Q: A proline sits in a loop at the binding site of RaiA, a bacterial ribosome-associated translation inhibitor, and an 86-residue minibinder is modelled against it.

The target reads: MTIPVQITFRHMESSPALETRVRELADHLGVFSDRILGCRVVVDSPHRHHHQGKVFNVKVQLALPGEDVVVDMERPDRDGHEDVYVVLRDAFDAAKRQLQQRMAAIRGDEKRREKLS

The starting binder reads: MTDREMIKEQIKTAKKILRDMPFAEEEKLEQMKARYINYLSKQAKKLKSEKVKERLEEYIEELKGADRRRMAELLAEYIAFLEKQL

Predicted complex (target, then binder):
């Protein structure tokens, strides 16, 4: 069962390659947890000034029962491996870590309740 | 979780679905609905109140056949029902 993914591009043209990559990354998260109701991704290239070069920001929001997971990767991408795919991967890695922490806490609570009963 | 805690979570979740629906294309809406129904089915197994459980099971079956307009109506009705249980 795939998760619904919505992608928004700001200050840049949409890219079928980026959309495909976002879907792949989101589907990998969906395999980890069936609690994900949806995934909203914003890919933004907010630089308006020549002095900054290319800058990409990625926000990932996972809709879950109860509280969401929100990651906002806002880093200047002026040095070295500055492409949108790197920022995208980093954002999804952070989202995965937060999701794993949430799931571990849920499992820990369930085990404690089972032992007490 | 107590029934009250589960009901509060369900209200928040249903409101989230209702708010997100207008921005979802039909394919994405069906994916969202399927995942939401999966969540609701697990909640139904955990609820102790027979009244809430019976209403939730009815709600799940109604959702399975619902188009966009009907789904929004069902969400609103279910939220109102749950709020009365608190």
């Amino acid at each position: 069962m795939t998760i619904p993914v919505q992608i928004t591009f700001r200050h840049m043209e949409s890219s079928p390659a980026l959309e495909t990559r976002v879907r792949e990354l989101a589907d990998h998260l969906g395999v980890f947890s069936d609690r994900i109701l949806g995934c909203r991704v914003v890919v933004d290239s907010p630089h308006r000034h020549h002095h900054q070069g290319k800058v990409f920001n990625v926000k990932v929001q996972l809709a879950l029962p109860g509280e969401d997971v929100v990651v906002d990767m806002e880093r200047p991408d002026r040095d070295g491996h500055e492409d949108v795919y790197v920022v995208l991967r980093d954002a999804f890695d952070a989202a995965k870590r937060q999701l794993q922490q949430r799931m571990a806490a849920i499992r820990g609570d369930e085990k404690r309740r089972e032992k007490l009963s | 979780m107590t029934d009250r805690e589960m009901i509060k979570e369900q209200i928040k979740t249903a409101k989230k679905i209702l708010r997100d629906m207008p921005f979802a294309e039909e394919e994405k809406l069906e994916q969202m609905k399927a995942r939401y129904i999966n969540y609701l089915s697990k909640q139904a197994k955990k609820l102790k109140s027979e009244k809430v459980k019976e209403r939730l099971e009815e709600y799940i079956e109604e959702l399975k056949g619902a188009d966009r307009r009907r789904m929004a109506e069902l969400l609103a009705e279910y939220i109102a029902f749950l709020e009365k249980q608190l």

What kind of evidence is there?

A: Every structure and binding effect here is computed, not measured. Each mutant is compared with the parent sequence, meaning the best design so far.

Q: Binder Leu47, in a loop, makes no lasting target contact. Is binding enhanced by L47I?

A: No, it is predicted to be essentially unaltered. Isoleucine also stays clear of the target.

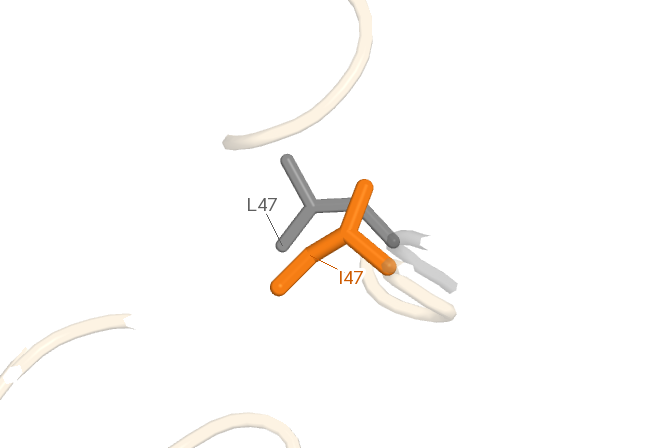
L47I, with the old side chain gray and the new orange; target residues, blue elsewhere, are too distant to appear. Here and below, any dashes link polar atoms that lie close in one sampled model; the text goes by what most predictions agree on, which may be fewer bonds.

Q: In binder helix 2, Gln31 hydrogen-bonds to target Thr2 and touches Pro4. Binder Arg35 hydrogen-bonds to the backbone of target Met1 and Ile36 and lies against Met1 and Ile3. Can Q31K/R35K out-bind the parent sequence?

A: No, it is predicted to fall far short, with no reliable placement. Lysine keeps arginine's charge without its branched hydrogen-bonding head, but either swap could be responsible.

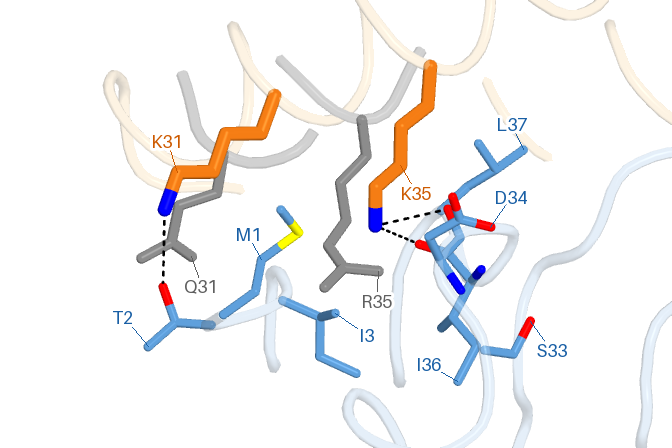
Q31K/R35K near target Met1, Thr2, Ile3 and Ile36.

Q: How would R35D change engagement at those backbone contacts?

A: It greatly weakens predicted engagement and leaves the pose uncertain. Aspartate is short and cannot donate hydrogen bonds to backbone carbonyls, which probably matters here.

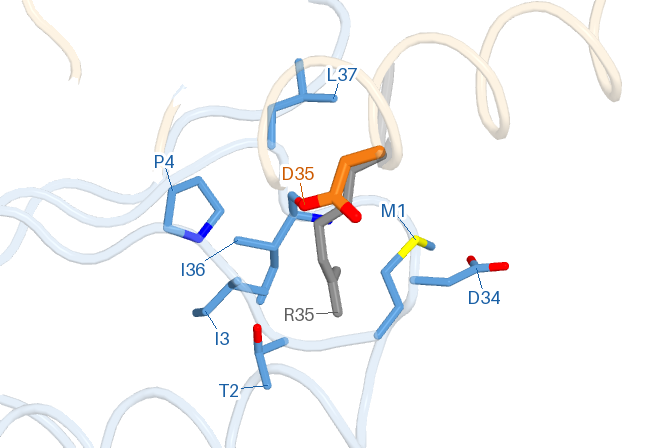
R35D overlaid on the parent's pose, near target Met1, Ile3 and Ile36.

Q: Binder Glu9, in helix 1, forms a salt bridge with the target's own Arg35 and touches Pro65. Binder Asn38, in helix 2, hydrogen-bonds to target Asp34. Weaker or stronger: the binder with E9A/N38L?

A: Much weaker, as modelled, with no dependable pose. Both swaps remove polar partners, so their effects cannot be separated.

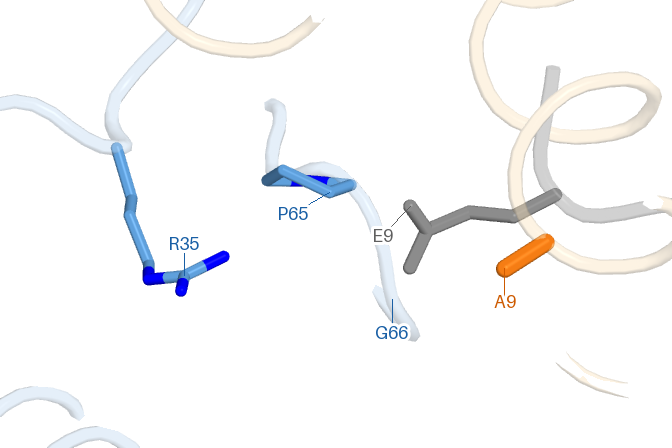
E9A near target Arg35 and Pro65.

Q: Is binding enhanced by E9K, at that same salt bridge?

A: No, predicted binding is sharply diminished and the placement is unclear. Lysine would face target Arg35 with a like charge, probably turning attraction into repulsion.

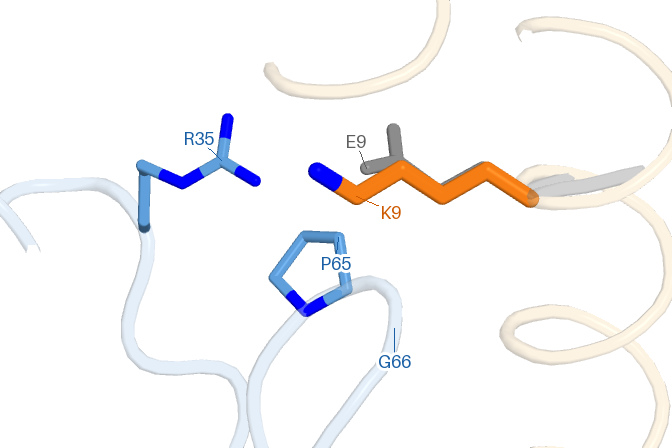
E9K overlaid on the parent's pose, near target Arg35 and Pro65.

Q: Back at binder Arg35 and its backbone contacts, can R35Q out-bind the parent sequence?

A: No, it falls far short in the prediction, without a settled pose. Glutamine can donate hydrogen bonds, but presumably lacks the reach and charge needed.

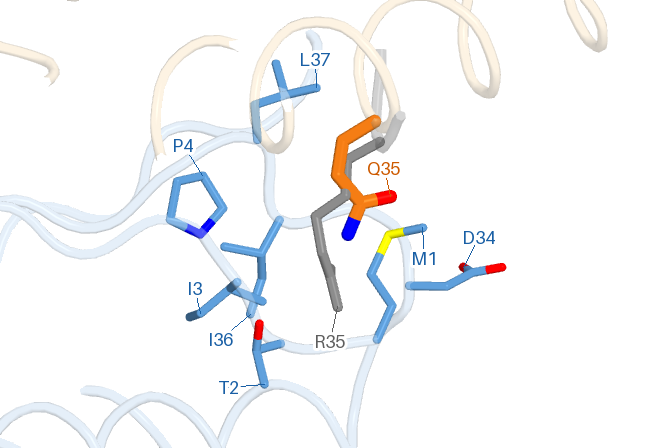
R35Q near target Met1, Ile3 and Ile36.

Q: How would E9T change engagement, given the glutamate's contacts with target Arg35 and Pro65?

A: It weakens computed engagement, though less than E9K. Threonine still touches Pro65 but loses the salt bridge, suggesting that the negative charge itself helps.

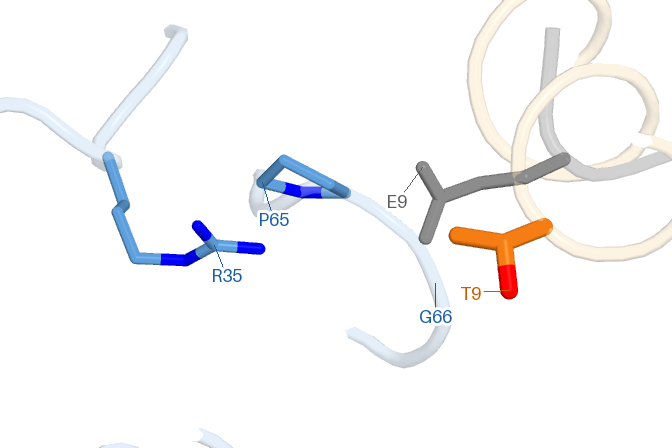
E9T beside target Arg35 and Pro65.

Q: Binder Gln31 and Arg35 both contact the start of the target chain. Weaker or stronger: Q31I/R35K?

A: Far weaker by prediction, with no trustworthy placement. Both mutants carrying R35K fare badly, which casts suspicion on the lysine without isolating it.

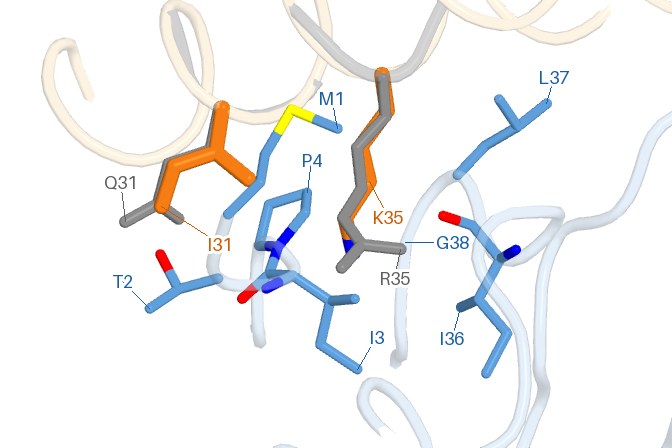
Q31I/R35K overlaid on the parent's pose, near target Met1, Thr2, Pro4 and Ile36.

Q: Is binding enhanced by Q31I alone, where glutamine meets target Thr2 and Pro4?

A: No, it is essentially unaltered in the model. Isoleucine rests against target Met1 and Thr2, while binder Glu9 gains contact with target Gly66 and binder Lys28 loses target Val5. The glutamine's hydrogen bond seems dispensable, pointing to R35K as the previous mutant's problem.

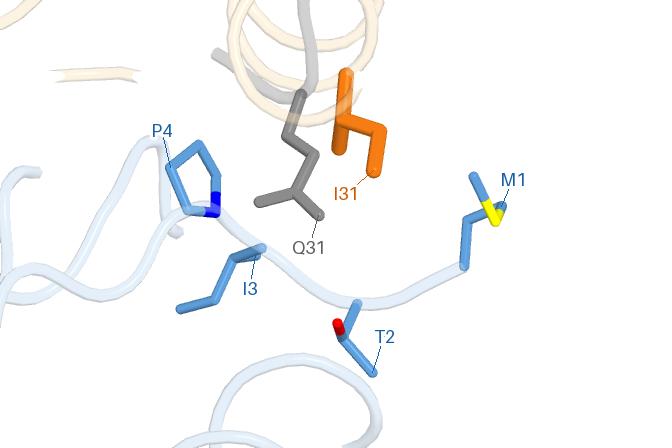
Q31I beside target Met1, Thr2 and Pro4.

Q: Binder Lys46, in helix 2, only grazes target Glu110. Can K46E out-bind the parent sequence?

A: No, the prediction is about a tie. The new glutamate sits near Glu110 despite their like charges, perhaps tolerated because the contact is peripheral.

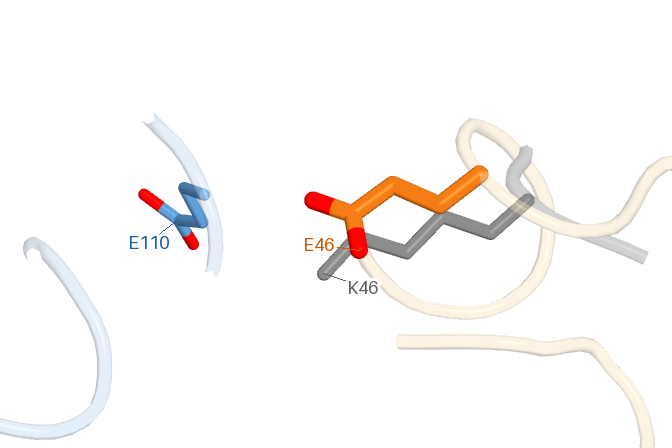
K46E near target Glu110.

Q: Binder Tyr36, also in helix 2, just brushes target Leu37. How would Y36T change engagement?

A: It greatly weakens predicted engagement, and no convincing pose emerges. That faint contact does not explain the result. The ring may support the binder's fold, and threonine is also a poor helix former.

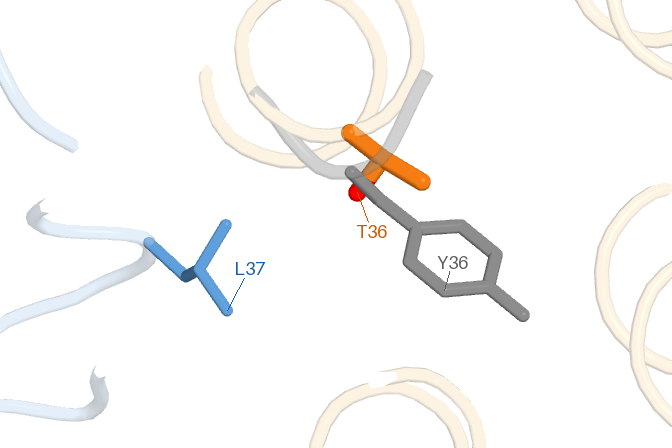
Y36T near target Leu37.

Q: Binder Met1, in a loop, skims target Arg113. Binder Lys16, in helix 1, touches target Ala63, forms a salt bridge with Asp68 and hydrogen-bonds to the backbone of Leu64 and Gly66. Weaker or stronger: M1D/K16Y?

A: Much weaker, as computed, with an uncertain pose. Tyrosine cannot reproduce lysine's charged network, making K16Y the likelier cause, though it is not isolated.

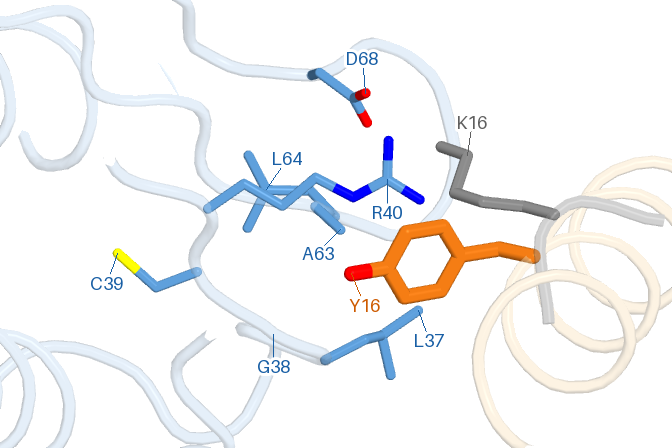
K16Y near target Ala63, Leu64 and Asp68.

Q: Is binding enhanced by Q31V/R35M, replacing the residues that hydrogen-bond to target Thr2, Met1 and Ile36?

A: No, predicted binding is diminished, though less than with the other mutants at binder Arg35, and the pose is unreliable. Methionine might mimic arginine's greasy stem without its hydrogen bonds, but the valine confounds the comparison.

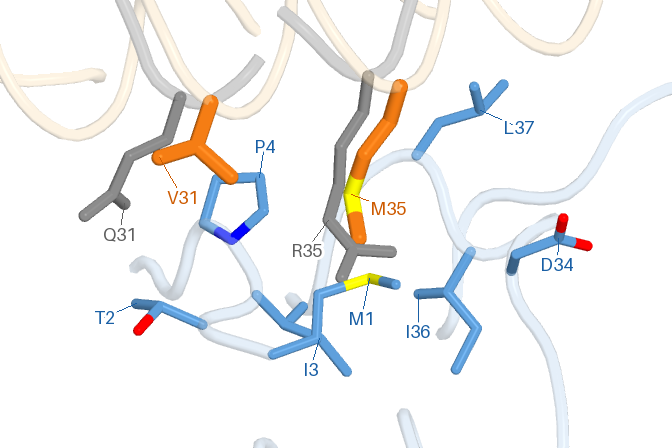
Q31V/R35M near target Met1, Thr2, Ile3 and Ile36.

Q: Binder Thr13 in helix 1 and Tyr39 in helix 2 both lie against target Pro65, and Thr13 hydrogen-bonds to the Gly66 backbone. Can T13V/Y39F out-bind the parent sequence?

A: No, it is expected to fall far short and cannot be placed reliably. Each swap roughly keeps the shape while removing a hydroxyl. Threonine's hydrogen bond is the more obvious loss, but either could matter.

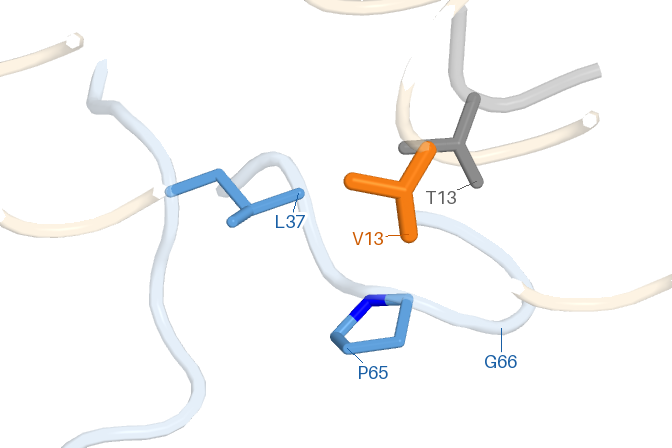
T13V beside target Pro65 and Gly66.

Q: In helix 2, binder Ala34 and Tyr36 lightly touch target Met1 and Leu37, respectively. How would A34I/Y36R change engagement?

A: It weakens modelled engagement severely, leaving no clear pose. Such light contacts explain little; crowding at position 34 or loss of the ring at 36 could contribute.

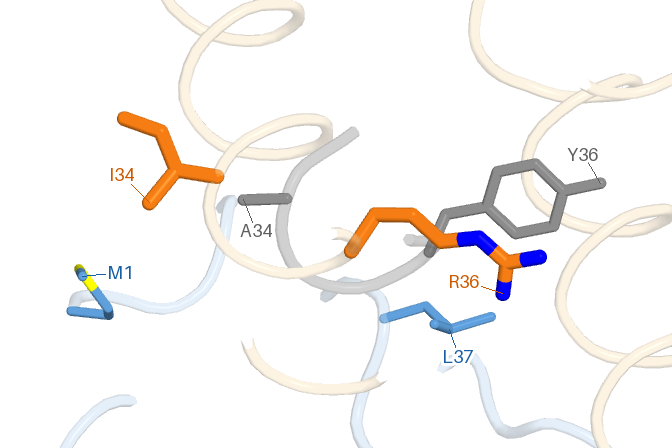
A34I/Y36R near target Met1 and Leu37.

Q: Binder Lys12, in helix 1, touches target Gly66 and forms a salt bridge with Glu67. Weaker or stronger: K12I?

A: Much stronger by prediction, and this becomes the parent sequence. Isoleucine gives up the salt bridge but keeps the Gly66 contact. Binder Gln31 now touches target Ile3, and binder Arg35 lies against target Gly30 and hydrogen-bonds to its backbone. A compact nonpolar side chain may fit the glycine better than a flexible lysine, helping the whole binder settle.

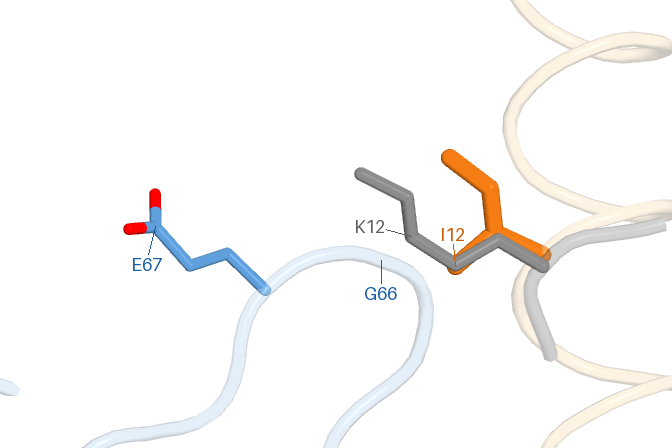
K12I beside target Gly66 and Glu67.

Q: Binder Asp20, in helix 1, and Ala24, in a loop, have no persistent target contacts. Is binding enhanced by adding D20R/A24M?

A: Yes, predicted binding is enhanced, and both swaps join K12I in the parent sequence. Arg20 forms a salt bridge with target Asp68, while Met24 makes no lasting contact. Binder Met32 gains target Leu37; binder Gln31 loses its Thr2 hydrogen bond and Ile3 contact, and binder Arg35 its packing against Gly30. The new charge pair is a plausible cause, though neither swap is isolated.

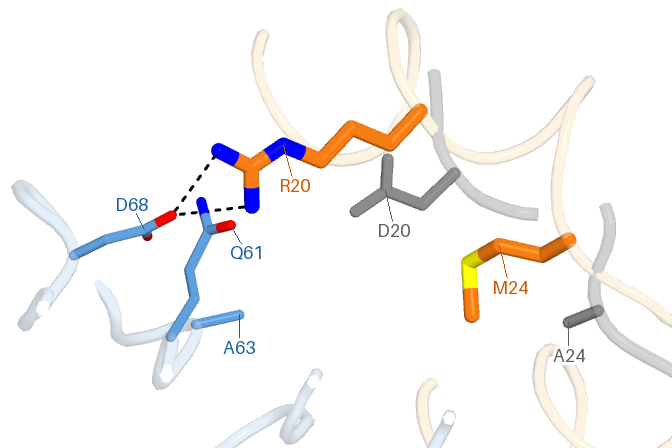
D20R/A24M, with target Gln61, Ala63 and Asp68.

Q: Binder Tyr36 still only brushes target Leu37. Can Y36F out-bind this parent sequence?

A: No, it roughly ties in the prediction, so tyrosine stays. Phenylalanine makes the same faint contact. Together with Y36T, this suggests that the ring matters and the hydroxyl does not.

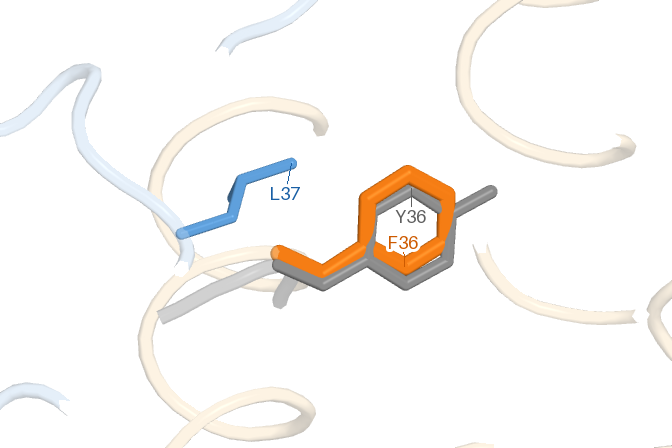
Y36F near target Leu37.

Q: Which design comes out best overall?

A: The one carrying K12I/D20R/A24M, predicted to bind far better than the start, with a confidently modelled interface.

Its sequence is: MTDREMIKEQIITAKKILRRMPFMEEEKLEQMKARYINYLSKQAKKLKSEKVKERLEEYIEELKGADRRRMAELLAEYIAFLEKQL

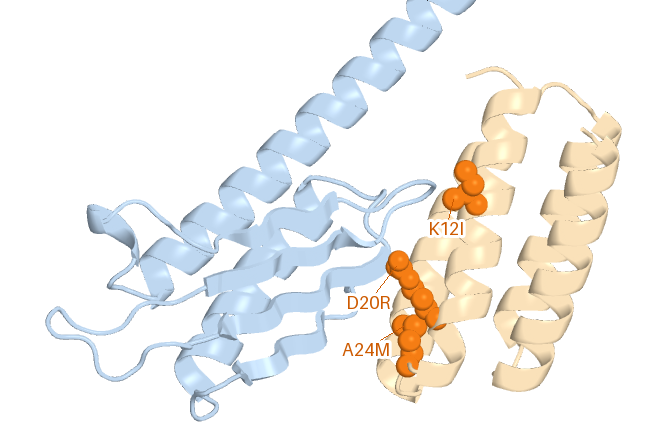
The final complex, with the target pale blue, the binder pale orange and the changed side chains as orange spheres.

Q: What does this target want from a binder?

A: The predictions favor arginine at binder position 35, hydrogen-bonding to the backbone of target Met1, Gly30, Ser33 and Ile36, and glutamate at binder position 9, opposite target Arg35.

Along the target loop around Pro65, they favor nonpolar isoleucine at binder position 12. They also support keeping binder Thr13 and Tyr39 against the proline, and positive Lys16 and Arg20 facing target Asp68, though that evidence comes from paired swaps. Binder position 36 appears to need an aromatic ring, while 31, 46 and 47 tolerate the single swaps tried.

The changes to avoid are replacing binder Arg35, even with lysine, neutralizing or reversing Glu9, losing the ring at 36, and stripping the polar groups that meet the Pro65 loop's backbone.